The target is a DUF2753 domain-containing protein from Alteromonadaceae: MRSSLLCPVYRKWLQLHPEQARFERQKLKLEALQLRRDGELSRARKLYTQVWEIAQSILFALRRPDSASQIYHQDLVSFVAAAMAVSDCSKAQPEFSKDVLNDTQQQLTALMPLYASEPQLLSTIHQLKEWLRHDDVMQFSTHLH

The starting binder is an antibody Fv: VH: QVQLQESGPGLVKPSETLSLTCTVSGFDVEFDLWHWVRQAPGKGLEWLGVISGDGQTLYNTPFTSRLTISVDTSKNQFSLKLSSVTAADTAVYYCARNLVTRGNHWGQGTLVTVSS VL: EIVLTQSPDFQSVTPKEKVTITCRASQSVMIKLHWYQQKPDQSPKLLIKHTSELQSGIPSRFSGSGSGTDFTLTINSLEAEDAATYYCQQDFLVPYTFGQGTKLEIK

In silico complex, binder last:
């Protein structure tokens, strides 16, 4: 199991506060994008890995019955986009990139039973899993924003 | 160059709603995070809340019942409404981009006085 | 939630001297502690983000250090234009908070 960049207490807090976690996800993504544009790939990879871990925490937070399914679609896309961004900044660390992409695949699979009665979300998960498989094979990402 | 400019009435009566708009130029409001911060005369800075370009908000705890922050992408603006104001809400109000990240920009600030 | 306490509240300083301002957080903010300068009738200006990262256009006489709960802003060789109020600010947890401010004056 790959060790987390976020401490366990903070990860638990993120799961309990998904609205604040979504803001932190976006804040770190914006900073990581700037580092990437500046050519600071090692620093960008570290931040994108935190974005990926926050996105994971949001997906495994307790679902609210009254939440719109669109926010869950956005959360799924954000999780996969973060994994791809990690991969794009990790060309010098191919084993790390492979582990992140594989872990993302496994976690999407683990989510599928939670959405058994929501075919649109299941369809999104299937499309994202296929996209990860394509990107992993080609080691090439063009990329969610 | 990114620029932010606050606008709105400088005088508001107690119990009424304080309403301010921040006009953003040089960057699309849709693609960043946008903050409101205030400063009572002679006092320190107080964070009020943040809105994402897609309309999600977080508010400082004491303001959750009175504060609304909104975004209008067609006008490239974001806005603040603070209801049921008292003299304690008299302050300079600032809008800001990315409060703590690269590309941080602040408006000039606008004084709002709550008085009869 | 997270209280930031600055020290001192006020300091009168001779030009060219070294100035140290401290900020203590009521709980860890890791490196998510930032420093702002505010001159009279102006908006705040970000000097340093993430504890020690100097912003573009800020003179190199400004530096920041610390981690966790204890942070320091240092001005090496104070200039007259540095007379201002200085604030620390954290964005580790919502609500984001500022310190109470430190006012620097020139003797």
């Amino acid at each position: 199991m790959r060790s987390s960049l976020l401490c366990p207490v903070y990860r638990k807090w993120l799961q309990l506060h998904p609205e604040q976690a979504r803001f932190e996800r976006q804040k770190l993504k914006l900073e990581a994008l700037q580092l990437r544009r500046d050519g600071e790939l090692s620093r960008a990879r570290k931040l994108y890995t935190q974005v990926w871990e926050i996105a994971q925490s949001i997906l495994f937070a307790l679902r609210r019955p009254d939440s719109a399914s669109q926010i869950y679609h956005q959360d799924l896309v954000s999780f996969v986009a973060a994994a791809m961004a990690v991969s794009d900044c990790s060309k010098a660390q191919p084993e790390f990139s492979k582990d992140v992409l594989n872990d993302t695949q496994q976690q999407l699979t683990a989510l599928m039973p939670l959405y058994a009665s929501e075919p649109q979300l299941l369809s999104t998960i299937h499309q994202l899993k296929e996209w990860l498989r394509h990107d992993d094979v080609m080691q090439f990402s063009t990329h969610l924003h | 160059q990114v620029q932010l400019q606050e606008s709105g009435p400088g005088l508001v009566k107690p119990s009424e709603t304080l309403s301010l708009t921040c006009t953003v130029s040089g960057f699309d409001v849709e693609f960043d995070l946008w903050h409101w911060v205030r400063q009572a005369p002679g006092k320190g800075l107080e964070w009020l809340g943040v809105i994402s370009g897609d309309g999600q908000t977080l508010y400082n705890t004491p303001f959750t019942s009175r504060l609304t922050i909104s975004v209008d992408t067609s006008k490239n603006q974001f806005s603040l409404k603070l209801s049921s104001v008292t003299a304690a809400d008299t302050a300079v109000y600032y809008c800001a981009r990315n409060l703590v990240t690269r590309g941080n920009h602040w408006g000039q600030g606008t004084l709002v006085t709550v008085s009869s | 939630e997270i209280v930031l306490t600055q020290s001192p509240d006020f300091q009168s300083v001779t030009p060219k001297e070294k100035v140290t301002i401290t900020c203590r957080a009521s709980q860890s903010v890791m490196i998510k502690l930032h420093w702002y300068q505010q001159k009279p009738d102006q908006s705040p200006k970000l000097l340093i983000k993430h504890t020690s990262e100097l912003q573009s256009g800020i003179p190199s006489r400004f530096s920041g250090s610390g981690s966790g709960t204890d942070f320091t802003l240092t001005i090496n060789s104070l200039e007259a234009e540095d007379a201002a109020t200085y604030y620390c600010q954290q964005d580790f947890l919502v609500p984001y908070t500022f310190g109470q401010g430190t006012k620097l004056e020139i003797k």

The site is largely helical. VH initially gathers around the target's Phe23, while VL meets its charged Glu24, Lys27 and Arg43 and aromatic Tyr10 and Trp13. Binder residues carry VH or VL; all others are the target's. Numbering is sequential along each chain. Every structure and binding outcome here is a computational prediction, untested by measurement.

## Round 1

Q: VH Phe31Arg + VH Val50Leu + VL Lys49Arg: good idea or bad? The phenylalanine grazes Leu30, the valine touches Phe23, and the lysine has no steady partner.

A: Bad idea; predicted binding drops. VH Leu50 keeps Phe23, but VH Ser52 loses it. VL Arg49 forms a salt bridge with Glu31 yet sits near Arg43, and VH Arg31 approaches Arg37, so repulsion may outweigh the gain.

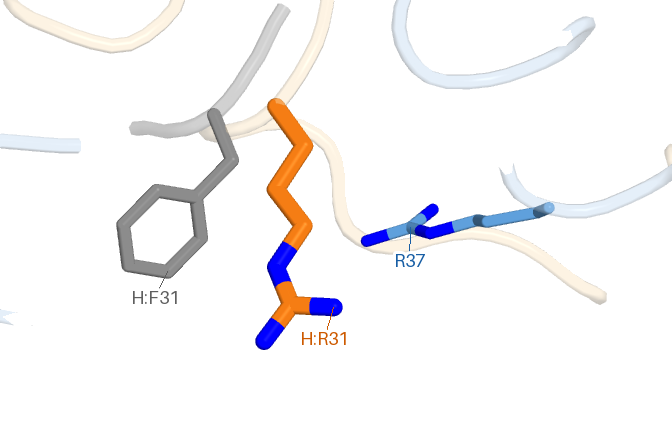
VH Phe31Arg beside Arg37, with the old side chain gray, the new orange and the target blue. Dashes in these pictures mark polar contacts in a single prediction; the text goes by what most predictions agree on, which may be fewer bonds.

## Round 2

Q: Does VH Leu33His + VH Arg102His + VL Asp91Glu help or harm? The leucine lies against Phe23, Gln26 and Lys27; the arginine pairs with Asp38, the aspartate with Lys27.

A: It harms predicted binding greatly. No reliable binding geometry emerges, perhaps because a hydrophobic contact and both salt bridges are disturbed together.

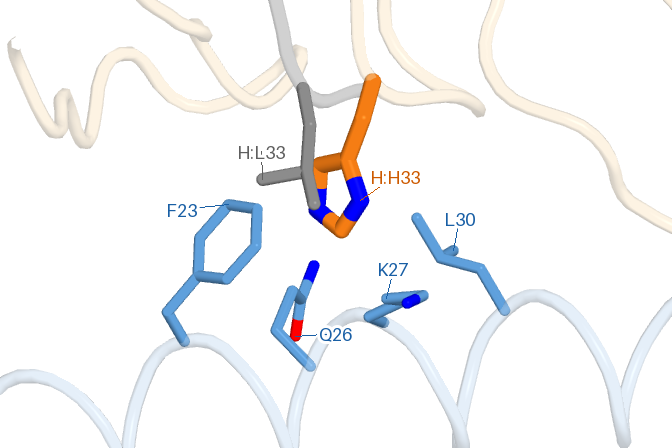
VH Leu33His with Phe23, Gln26, Lys27 and Leu30.

## Round 3

Q: Is VH Ile51Ala + VH Ser52Glu + VH Val100Ala likely to hurt? The serine contacts Phe23, the isoleucine skims it, and the valine has no lasting contact.

A: Yes, it likely hurts badly. The binder's placement becomes uncertain. A carboxylate may be costly to bury beside Phe23.

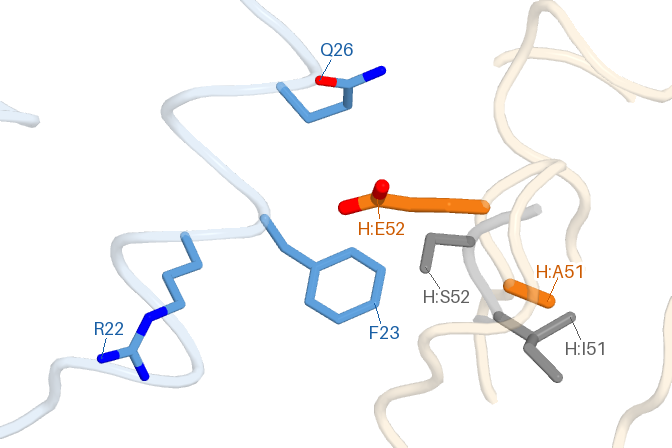
VH Ser52Glu + VH Ile51Ala near Arg22, Phe23 and Gln26.

## Round 4

Q: Is VH Leu33Pro + VH Val50Leu + VL Asp91Ser worse than the baseline? Both original VH residues touch Phe23, and the aspartate holds Lys27.

A: Yes, it is predicted to be far worse, with no dependable docking. Serine cannot supply the salt bridge, and proline may distort CDR-H1.

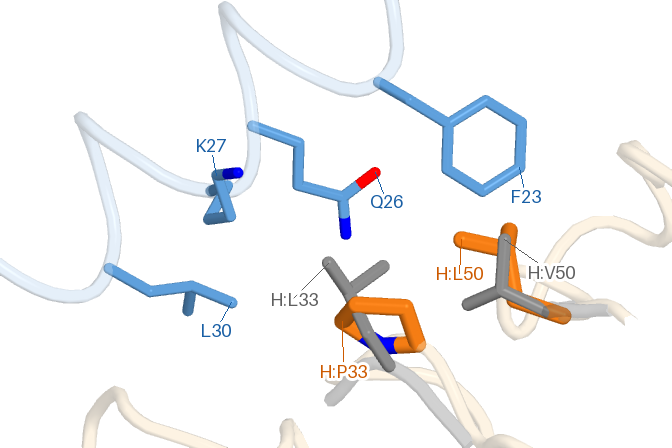
VH Leu33Pro + VH Val50Leu overlaid near Phe23 and Lys27.

## Round 5

Q: VH Ser52Gly + VH Leu58Val + VH Thr101Val + VH Arg102Ser: good idea or bad? The serine meets Phe23; the leucine spans Glu19, Gln20 and Phe23; the threonine grazes Glu31; the arginine engages Gln34 and Asp38.

A: Bad idea; modelled affinity falls. VH Gly52 only brushes Gln26, VH Val58 keeps just Phe23, and neither new CDR-H3 residue holds the target. Shorter side chains probably sacrifice useful packing and charge pairing.

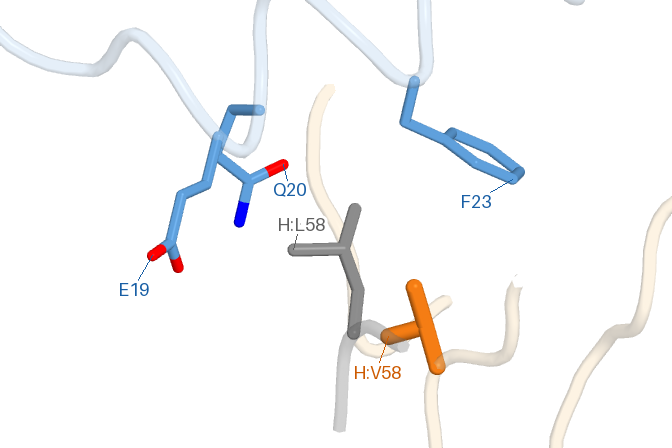
VH Leu58Val with Glu19, Gln20 and Phe23.

## Round 6

Q: Does VH Val50Tyr + VH Leu58His + VL Glu53His help or harm? The valine and leucine rest against Phe23, and the glutamate pairs with Arg43.

A: It harms computed binding severely, leaving the contacts uncertain. Tyrosine may crowd Phe23, while VL His53 lacks the negative charge that suits Arg43.

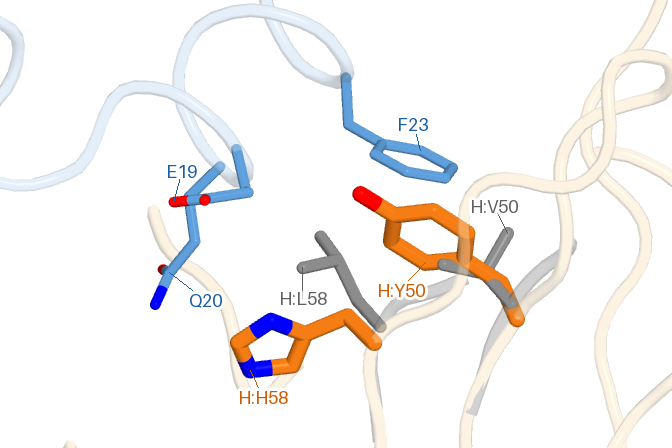
VH Leu58His + VH Val50Tyr overlaid near Glu19, Gln20 and Phe23.

## Round 7

Q: Is VH Ser52Tyr + VH Asn98Ser + VL Tyr96Trp likely to hurt? The serine touches Phe23, the asparagine skims Leu30, and the tyrosine hydrogen-bonds to Lys27.

A: Yes, a large loss is expected, and no convincing complex forms. One possible cause is tryptophan, which is bulkier and has no hydroxyl to offer Lys27.

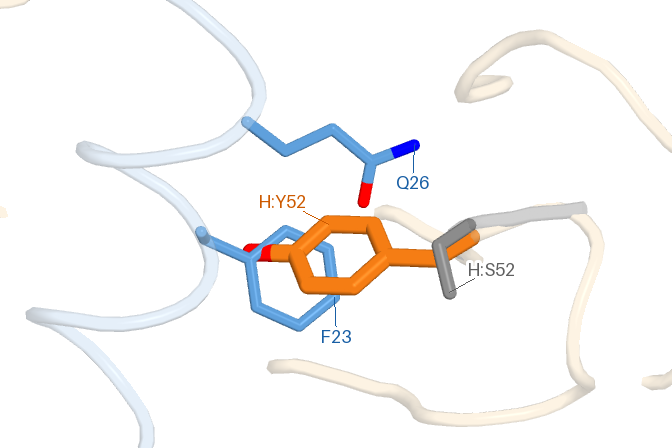
VH Ser52Tyr overlaid near Phe23 and Gln26.

## Round 8

Q: Is VH Asp32Ile + VH Leu33Arg + VH Val50Ala + VH Thr101Val worse than the baseline? The aspartate grazes Leu30 and the threonine Glu31. The leucine and valine share Phe23, the leucine also reaching Gln26 and Lys27.

A: Yes, far worse in the prediction, which cannot place the binder securely. Arginine would bring positive charge beside Lys27, a plausible penalty.

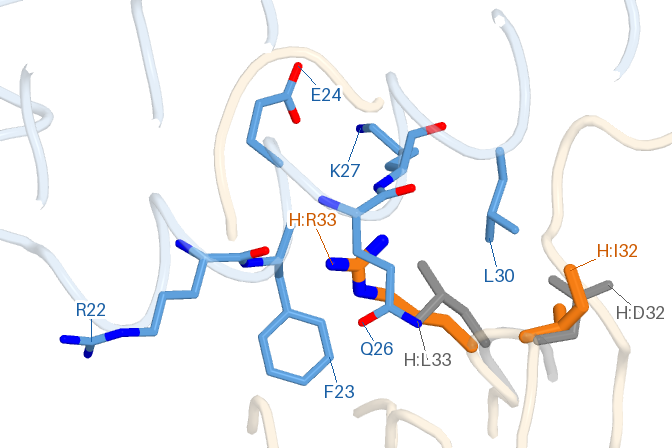
VH Leu33Arg + VH Asp32Ile overlaid near Phe23, Lys27 and Leu30.

## Round 9

Q: VH Val100Ser: good idea or bad? This CDR-H3 valine has no steady target contact.

A: Bad idea; predicted binding drops. Serine finds no partner either, and the salt bridge from VL Glu53 to Arg43 disappears. Local contacts do not explain the loss, which may be indirect.

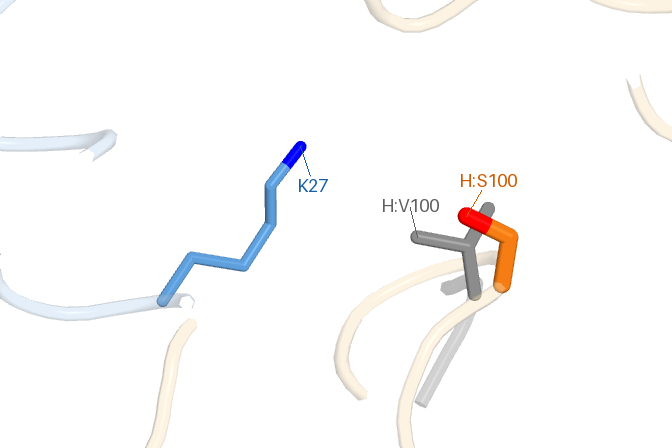
VH Val100Ser with Lys27.

## Round 10

Q: Does VH Ile51Phe + VH Thr57Leu + VL Tyr96Glu help or harm? The isoleucine and threonine brush Phe23, and the tyrosine hydrogen-bonds to Lys27.

A: It harms predicted binding greatly, and the arrangement is unresolved. Glutamate could in principle pair with Lys27, but losing the ring or enlarging the CDR-H2 residues may cost more.

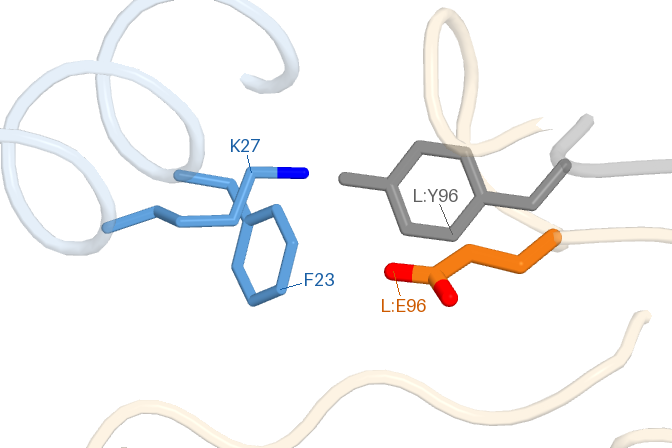
VL Tyr96Glu with Phe23 and Lys27.

## Round 11

Q: Is VH Glu30Arg + VH Phe31Asn + VH Ser52Phe likely to hurt? The glutamate has no steady partner, the phenylalanine grazes Leu30, and the serine touches Phe23.

A: No, it is predicted to help, and this becomes the baseline. The binder shifts, and VH Phe52 covers Phe23, Gln26 and Leu30. Gln34 gains a backbone hydrogen bond with VH Asn31, plus hydrogen bonds with VH Asp32 and VH Arg97. VH Arg30 stays unengaged. Broader hydrophobic packing and the polar network probably both contribute, though neither is tested separately.

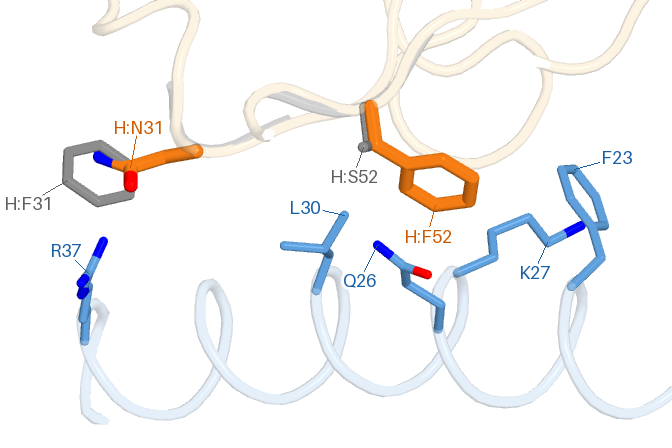
VH Ser52Phe + VH Phe31Asn with Phe23, Gln26, Leu30 and Arg37.

## Round 12

Q: Is VH Asp32Asn + VH Leu58Met + VH Arg102Lys + VL Tyr96Val worse than the new baseline? The aspartate and arginine hydrogen-bond to Gln34. The leucine and tyrosine touch Phe23, and the tyrosine also bonds to Lys27.

A: Yes, modelled binding is worse. The binder shifts again. VH Met58 and VL Val96 keep Phe23, but those hydrogen bonds vanish, as does that of VH Asn31. Added packing elsewhere apparently cannot compensate.

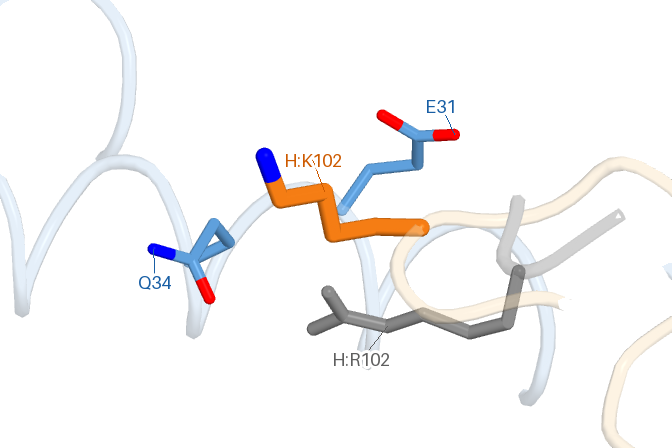
VH Arg102Lys with Glu31 and Gln34.

## Round 13

Q: VH Leu58Ser: good idea or bad? This CDR-H2 leucine lies against Phe23.

A: Good idea; predicted affinity rises, and the replacement is kept. Serine still touches Phe23, while VH Phe52 reaches Lys27 and VH Gln56 hydrogen-bonds to Gln26. In this baseline, a small polar residue may let the loop settle closer.

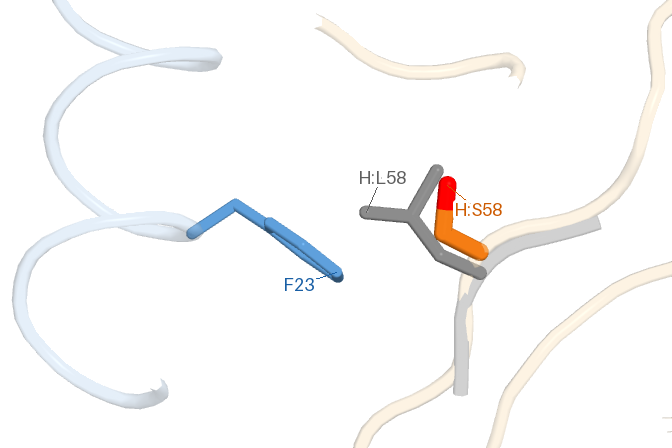
VH Leu58Ser beside Phe23.

## Round 14

Q: Does VL Lys32Phe + VL Phe92Pro + VL Tyr96Phe help or harm? The lysine pairs with Glu24, the phenylalanine meets Tyr10 and Trp13, and the tyrosine engages Phe23 and Lys27.

A: It harms expected binding severely, with no trustworthy complex. Removing a salt bridge, an aromatic contact and a hydrogen-bonding hydroxyl together probably undermines the VL side of the interface.

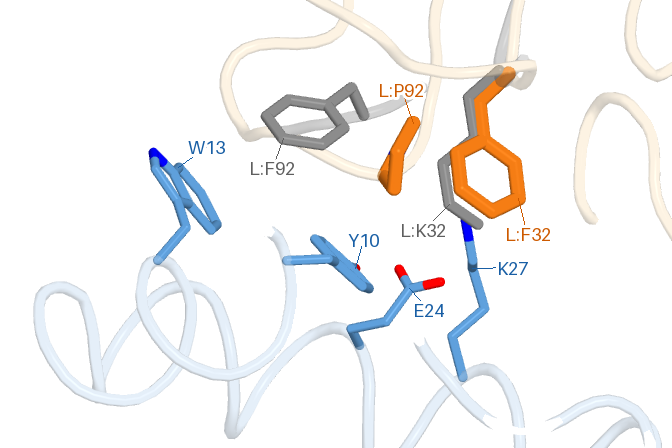
VL Lys32Phe + VL Phe92Pro overlaid near Tyr10, Trp13, Glu24 and Lys27.

## Round 15

Q: Is VL Leu93Tyr likely to hurt? This CDR-L3 leucine contacts Trp13 and Gln20.

A: No, predicted binding stays about the same, and the baseline keeps leucine. Tyrosine meets the same partners, so its ring seems to add little. VH Arg97 loses its bond to Gln34.

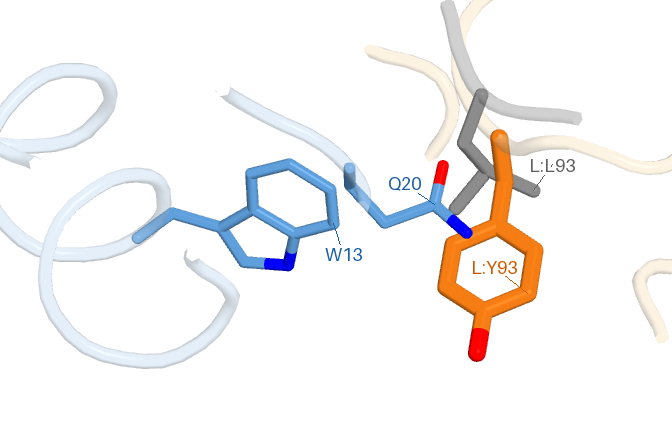
VL Leu93Tyr with Trp13 and Gln20.

## Round 16

Q: Is VH Asn31Tyr + VH Phe52Tyr + VL Phe92Met + VL Leu93Glu worse than the baseline? The asparagine bonds to Gln34, and VH Phe52 spans Phe23, Gln26, Lys27 and Leu30. The VL pair covers Tyr10, Trp13 and Gln20.

A: Yes, computed binding is worse. VH Tyr52 loses Lys27 and Leu30, and nearby hydrogen bonds to Gln26 disappear, while the other replacements keep their partners. The added hydroxyl may fit poorly, though it cannot be blamed alone.

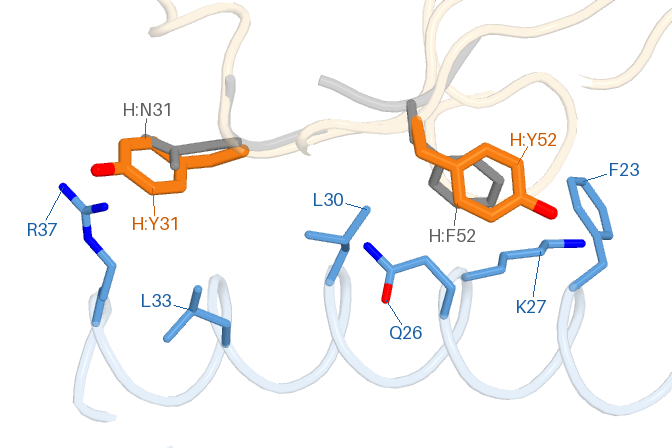
VH Phe52Tyr + VH Asn31Tyr with Phe23, Gln26, Lys27, Leu30 and Arg37.

## Round 17

Q: VH Val100Ser + VH Thr101Val + VL Met30Arg + VL Thr51Ala: good idea or bad? VH Thr101 touches Glu31 and VL Met30 touches Tyr10; the others lack steady partners.

A: Good idea; predicted affinity rises, and all four are kept. VH Ser100 now meets Glu31. VH Val101 contacts Glu31 and Leu35, with a backbone hydrogen bond to the former. VL Arg30 keeps Tyr10, and VL Ala51 stays unengaged. CDR-H3 may fit better, but context seems to matter: VH Val100Ser alone loses in round 9, and VH Thr101Val accompanies losses in rounds 5 and 8.

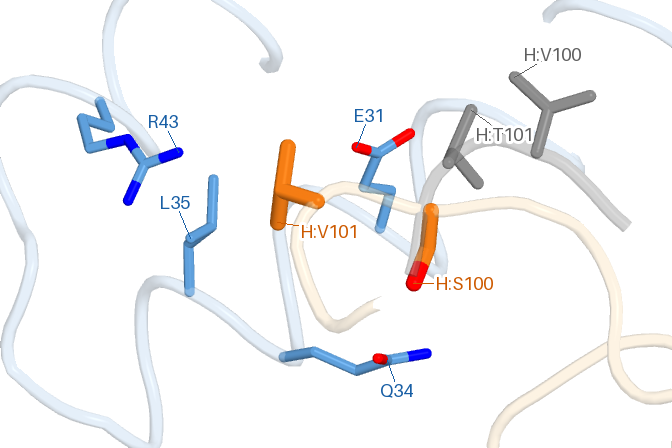
VH Thr101Val + VH Val100Ser with Glu31, Gln34, Leu35 and Arg43.

## What the predictions favor

The best design combines rounds 11, 13 and 17 and is predicted to bind far better than the start: VH: QVQLQESGPGLVKPSETLSLTCTVSGFDVRNDLWHWVRQAPGKGLEWLGVIFGDGQTSYNTPFTSRLTISVDTSKNQFSLKLSSVTAADTAVYYCARNLSVRGNHWGQGTLVTVSS VL: EIVLTQSPDFQSVTPKEKVTITCRASQSVRIKLHWYQQKPDQSPKLLIKHASELQSGIPSRFSGSGSGTDFTLTINSLEAEDAATYYCQQDFLVPYTFGQGTKLEIK

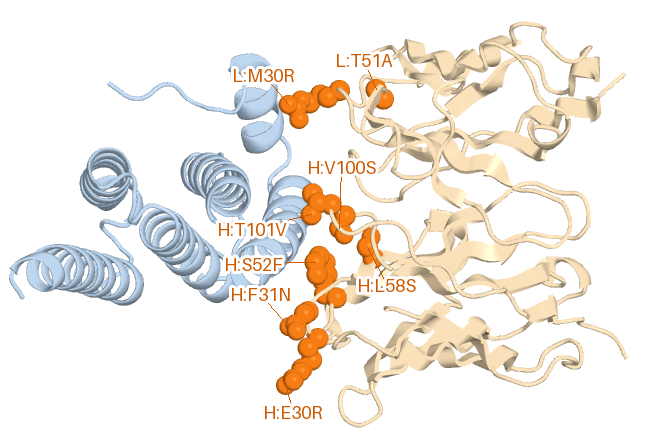
The final complex, with the target pale blue, the binder pale orange and changed side chains as orange spheres.

The predictions favor hydrophobic cover from Phe23 to Leu30, supplied by VH Leu33, VH Val50 and VH Phe52, with a small serine at VH 58. VL Phe92 covers Tyr10 and Trp13, while VL 93 accepts leucine or tyrosine. In the final context, compact VH Ser100 and VH Val101 suit the patch at Glu31 and Leu35.

Around this packing, they favor matched polar partners: VL Asp91 and VL Tyr96 for Lys27, VL Lys32 for Glu24, VH Arg102 for Asp38 and Glu40, and hydrogen bonds from VH 31, 32 and 97 to Gln34.

The warnings come from combined replacements and are less certain. The predictions argue against new charges beside Phe23, added positive charge facing Lys27, Arg37 or Arg43, and replacing VH Leu33, VL Asp91 or VL Tyr96.